The target is an XRE family transcriptional regulator from Nitrobacteraceae: MVNVAAPIITPAQLRAARAWLGWTQMELSARAGVSKRPIVRYELGRSVPHPETLAALQRALESAGIRFHFVGMMGKGISVL

The starting binder is a nanobody, numbered sequentially along its chain: EVQLVESGGGLVQPGGSLRLSCAASGVTVRNSIMGWFRQAPGKGREFVATHELTPTGSRTNYADSVKGRFTISRDNAGNSVYLQMNSLRAEDTAVYYCLFLDLRVQVRRRSSEYWGQGTQVTVSS

Folding the sequences together gives this model.
Amino acid sequence: MVNVAAPIITPAQLRAARAWLGWTQMELSARAGVSKRPIVRYELGRSVPHPETLAALQRALESAGIRFHFVGMMGKGISVL
Amino acid sequence: EVQLVESGGGLVQPGGSLRLSCAASGVTVRNSIMGWFRQAPGKGREFVATHELTPTGSRTNYADSVKGRFTISRDNAGNSVYLQMNSLRAEDTAVYYCLFLDLRVQVRRRSSEYWGQGTQVTVSS
Repeated sequence: MVNVAAPIITPAQLRAARAWLGWTQMELSARAGVSKRPIVRYELGRSVPHPETLAALQRALESAGIRFHFVGMMGKGISVL
Repeated sequence: EVQLVESGGGLVQPGGSLRLSCAASGVTVRNSIMGWFRQAPGKGREFVATHELTPTGSRTNYADSVKGRFTISRDNAGNSVYLQMNSLRAEDTAVYYCLFLDLRVQVRRRSSEYWGQGTQVTVSS
């Protein structure tokens, strides 16, 4: 399996996006269709969720108007549509 | 007082079906999510399915492990949610918890998350 590197959202980007929307971790969990524990652990820097989980989190936040910014592989911020 | 009353759990053989129900009282249903999470022994509480009422309609989400087998629905009044579980497998064995989330965004609510007592689903041959 070869992982063609796409940038992944960082814990800081996840926290910032969620805070901008005013969502709790449980609200993000319910809207992204993922368990809360990977969200809690990622925001604390304790583990990296499965790629499918990260994608689901990103899609839910983007559908709510968040845009994630990267320079190469480095997450650099968010903006709001 | 918010109350969530769950029903429909039980023992079923693999391939069988169950229908879970959850009735919420003491809630405002507009802009809310109702749904189901489950917890197997020795594991954390896992997402199963949610139904969100928005101002303009509704949205559903499912865990990948249950897509095509489980269907979430909500009554017209919006205060009850159902989970139709078909083609049950041993790995679906868990306590299923009903969730109610109040999403009224104009007021940041610290107590917007409510859970039922859980109902046991056991899939065993």

All structures and binding outcomes here are computed predictions, with no experiment behind them.

We begin with I33V/E52Q/D102S/L103I. Binder I33, in CDR1, rests against target A30, and E52, in CDR2, forms a salt bridge with target R31. In CDR3, D102 grazes target E27, while L103 lies against target E27 and R31. The predicted grip loosens sharply, and the variant has no reliable placement. Removing the charge that pairs with R31 while reshaping two hydrophobic contacts could explain this, but we cannot single out one mutation.

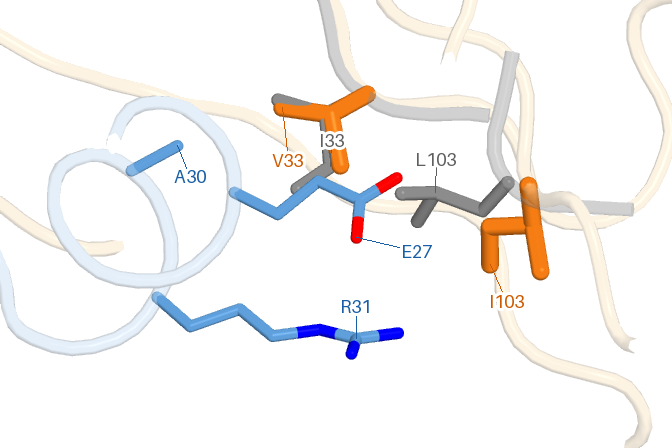
L103I and I33V on the earlier design's pose near target E27, A30 and R31, with old side chains gray, new ones orange and target residues blue. Only one of the repeated predictions is pictured each time, with dashes for its possible hydrogen bonds; the text goes by what most predictions agree on, which may be fewer bonds.

Next comes R104P, at a CDR3 arginine with no lasting target contact. Predicted engagement is about unchanged. The proline stays off the target too. Elsewhere, binder S111 gains a hydrogen bond to target E27 and binder L101 loses touch with target M26, changes that may offset each other. We keep the starting sequence as our working design.

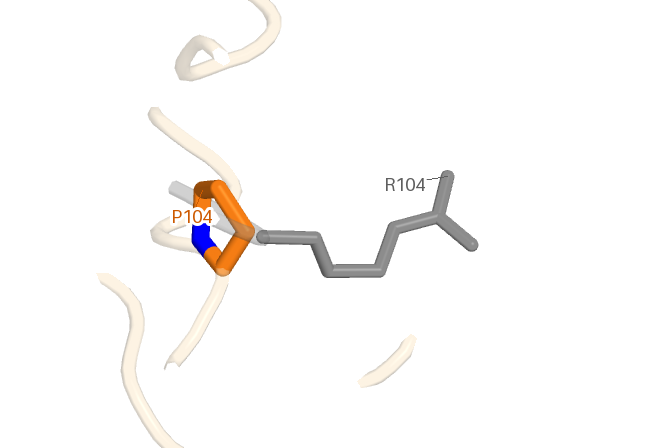
R104P, with no target residue close enough to draw.

Now take I33M alone, replacing the isoleucine that sits against target A30. The prediction is a much worse binder, with no dependable pose. Methionine is also hydrophobic, but it is longer, unbranched and more flexible, so this spot probably needs isoleucine's shape as well as its greasiness.

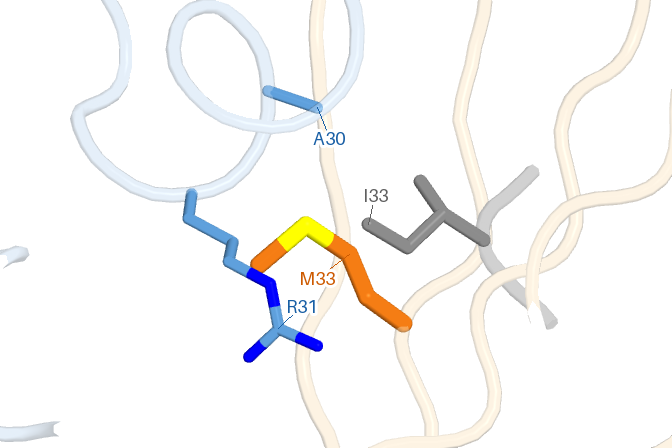
I33M beside target A30 and R31.

V29S changes a CDR1 valine that has no regular contact with the target. With it in place, the nanobody is predicted to bind better. Serine makes no such contact either, so the contacts offer no explanation, though a small polar residue might help the loop settle. V29S enters the working design.

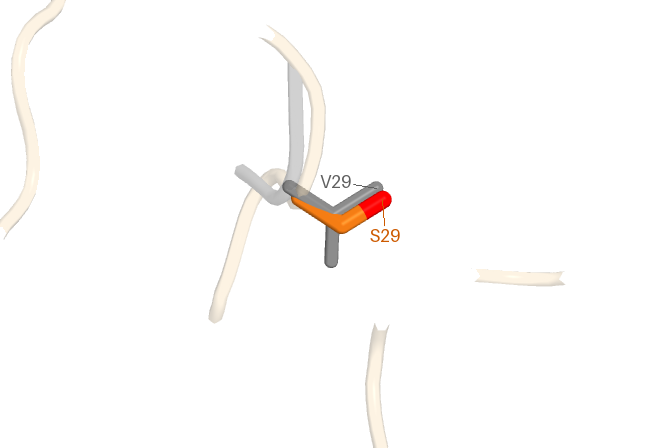
V29S, with no target residue in range.

In T28D/Q106F, neither the CDR1 threonine nor the CDR3 glutamine being replaced has a consistent partner on the target. This candidate is a far weaker predicted hit than the working design. The new residues also lack partners, leaving the cause unclear, and we drop the pair.

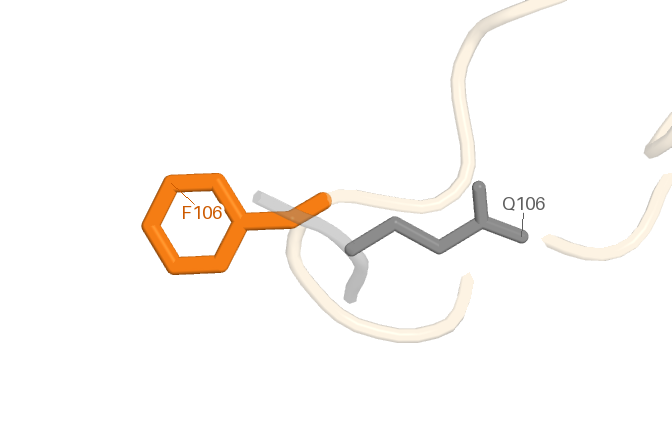
Q106F, with no target residue near enough to show.

Consider T50F/L99A/L103R/R109N. Binder T50, in CDR2, touches target A30 and hydrogen-bonds to its backbone. Binder L99 leans on target M26, L103 on target E27, and R109 has no stable contact. The set is strongly unfavorable for predicted binding, and no convincing complex emerges. Phenylalanine removes a hydroxyl and adds bulk, alanine withdraws cover from M26, and arginine puts charge in place of a hydrophobic contact. Any of these could be responsible.

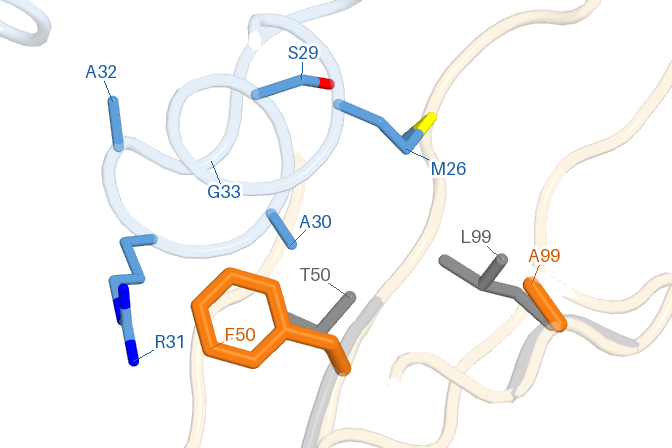
T50F and L99A on the earlier design's pose, around target M26, A30, R31 and their neighbors.

L101K/L103F alters two CDR3 leucines: L101 spans target M26 and E27, and L103 also meets E27. The modelled grip becomes much looser, and the binder's position is uncertain. You might expect lysine to pair well with a glutamate, but leucine here also covers a methionine. A charge beside that nonpolar surface, a bulky ring at 103, or both may spoil the fit.

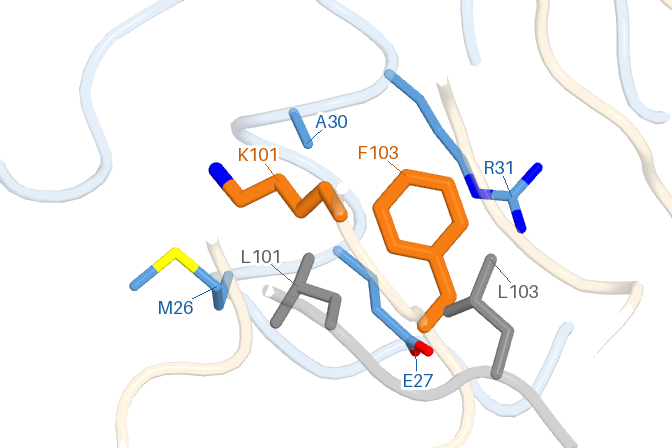
L101K and L103F near target M26, E27, A30 and R31.

V105T concerns a CDR3 valine that holds no steady contact with the target. We see essentially no change in computed engagement. Threonine is similar in shape and likewise stays clear, which probably makes its hydroxyl easy to accommodate. The working design keeps valine.

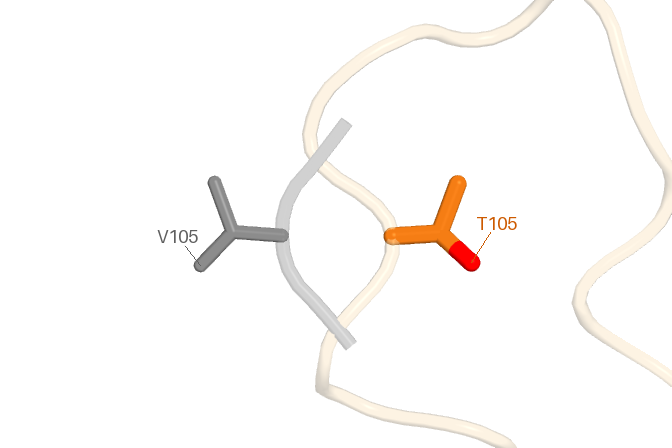
V105T, with no target residue nearby to draw.

R109I/R110K replaces two CDR3 arginines, neither in sustained contact with the target. The prediction reads as a neutral change. Neither replacement finds a partner, suggesting that these arginines contribute little directly. We leave the working design as it is.

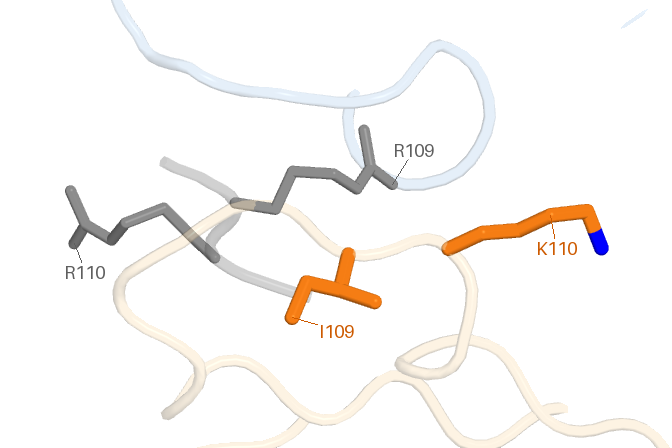
R109I and R110K, with the old binder laid onto the new pose and no target residue in range.

Now we have T54I/R104P/V105T/S112K, one mutation in CDR2 and three in CDR3, all at residues without a persistent target contact. This nanobody is expected to bind better. The new side chains remain off the target, but binder I33 now reaches target R31, and binder D64 comes near the like-charged target E52. R104P and V105T were each neutral alone, so the gain may come from T54I, S112K or the combination, perhaps through loop positioning. All four join the working design.

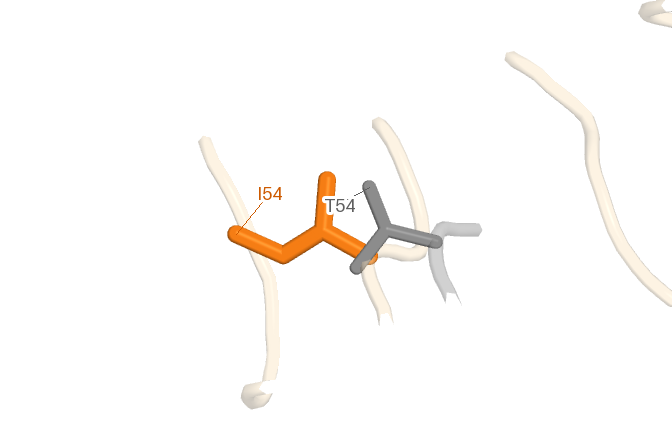
T54I, with no target residue close enough to show.

L101M changes only the leucine lying across target M26 and E27. The result is a much weaker predicted hit. Methionine keeps the contact with E27 but loses M26, and binder L103 comes away from E27 as well. Leucine's compact, branched shape seems to fit both target residues while supporting its neighbor in the loop, so it stays.

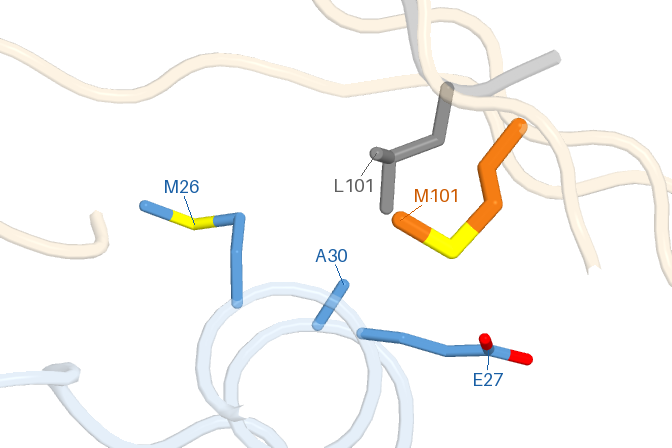
L101M beside target M26, E27 and A30.

In Q106F/S111T, binder Q106 has no fixed partner, while S111 touches target E27 and hydrogen-bonds to it. The pair is favorable for predicted binding. Threonine preserves both interactions, and phenylalanine makes no steady contact. Binder L99 regains contact with target M26, while L103 loses a contact with target R31. Threonine's extra methyl may steady the hydrogen-bonding group, although neither mutation is isolated. Q106F's presence here also casts suspicion on T28D for the earlier loss, albeit in a different background. We carry both mutations forward.

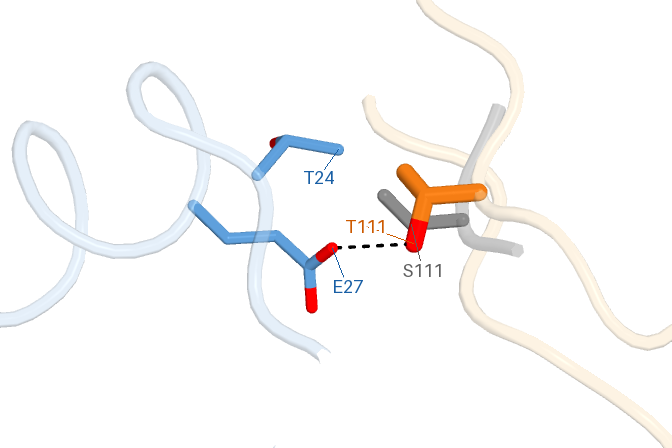
S111T near target T24 and E27.

T50I/T111K replaces two hydrogen-bonding threonines: binder T50 bonds to the backbone of target A30, and T111 to target E27. The predicted hold weakens greatly, and no trustworthy pose remains. Isoleucine cannot make a side-chain hydrogen bond, and lysine, despite its complementary charge, may be too long for threonine's place. Either substitution could account for the loss.

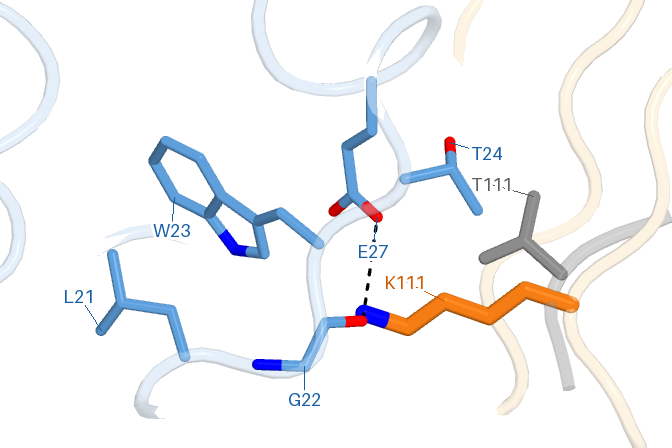
T111K near target E27 and the stretch from L21 to T24.

With I33T/L101F, we change the isoleucine against target A30 and R31 and the leucine against target M26 and E27. Computed engagement suffers a large loss, with the binder's placement unresolved. One side chain becomes smaller and polar, the other larger and aromatic. Both positions already tolerated methionine poorly, so a need for closely matched shapes is a reasonable inference.

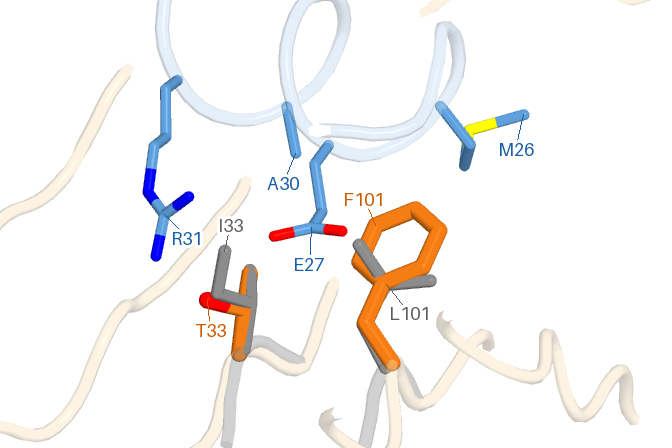
I33T and L101F on the earlier design's pose, near target M26, E27, A30 and R31.

L99V/L103F/T111V/E113D acts on CDR3. Binder L99 and E113 both touch target M26, while L103 and T111 touch target E27, the threonine adding a hydrogen bond. This is predicted to be a far worse binder, and it settles into no credible pose. Two side chains around M26 shorten, a ring appears beside E27, and a hydroxyl disappears. Each is a plausible cost, but we cannot apportion them.

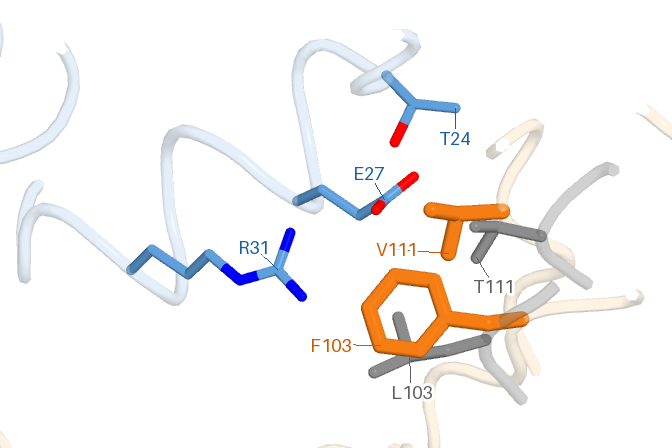
L103F and T111V on the earlier design's pose, near target T24, E27 and R31.

P104R/T105V/F106Q/T111S restores four starting residues in CDR3. Of those being replaced, only T111 consistently engages the target, touching and hydrogen-bonding to E27. The nanobody is predicted to bind worse. S111 still touches E27 but shifts its hydrogen bond to target T24. Binder Q106 now bonds to target E27 and to the backbone of target G22, which it also rests against, and binder R109 bonds to the backbone of target A19. Added hydrogen bonds evidently need not improve a prediction; perhaps the loop adopts a less suitable arrangement. The reversions are not kept.

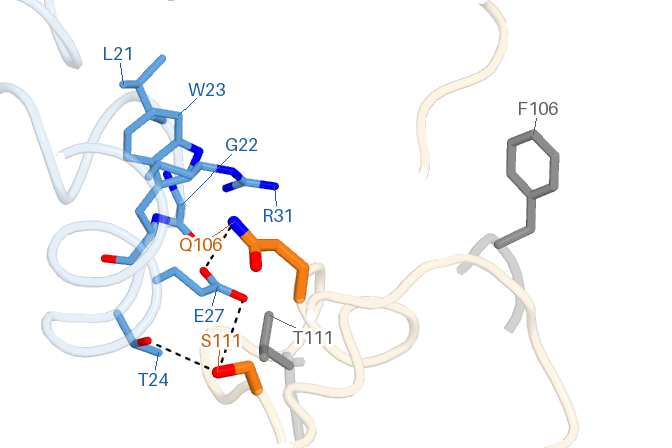
T111S and F106Q near target G22, T24, E27 and neighboring residues.

The best design overall is therefore V29S/T54I/R104P/V105T/Q106F/S111T/S112K, with a confidently modelled interface and far better predicted binding than the start: EVQLVESGGGLVQPGGSLRLSCAASGVTSRNSIMGWFRQAPGKGREFVATHELIPTGSRTNYADSVKGRFTISRDNAGNSVYLQMNSLRAEDTAVYYCLFLDLPTFVRRRTKEYWGQGTQVTVSS

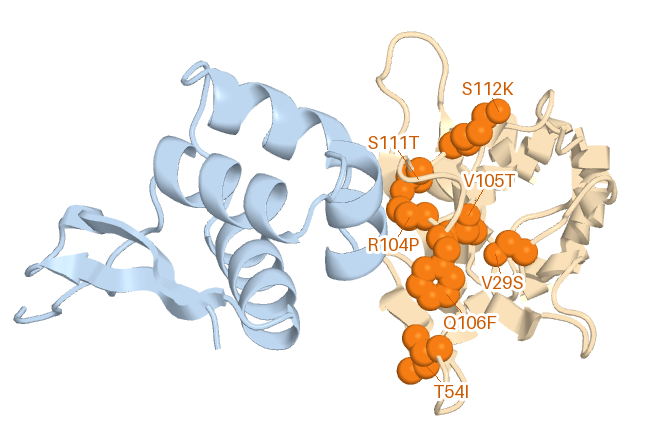
The final complex, with the target pale blue, the binder pale orange and side chains that differ from the start as orange spheres.

So what does this target want? The predictions favor close, largely hydrophobic packing along its helical stretch from M26 to R31. Target M26 is surrounded by binder F37, L99, L101, E113 and W115. Target E27 takes leucines at binder positions 101 and 103 and a short hydrogen-bond donor, threonine, at 111. Target A30 takes isoleucine at 33 and threonine at 50, whose hydroxyl can reach its backbone.

Target R31 touches binder I33, pairs with the acidic binder E52 and offers its backbone to binder N61, although binder R59 leaves a like charge nearby. In the following loop, binder F47 covers target G33 to S35 and makes a backbone hydrogen bond to S35. The framework contacts at 37, 47, 61 and 115 were never varied, so their preferences are untested.

The predictions argue most clearly against reshaping I33 or L101, where even methionine is costly. On the weaker evidence of combined mutations, they also discourage losing the hydroxyls at 50 and 111, neutralizing E52, shortening L99 or E113, putting bulk or charge at 103, or placing aspartate at 28. What they favor is keeping that core intact and adjusting the loops around it: of the seven retained mutations, only S111T steadily touches the target.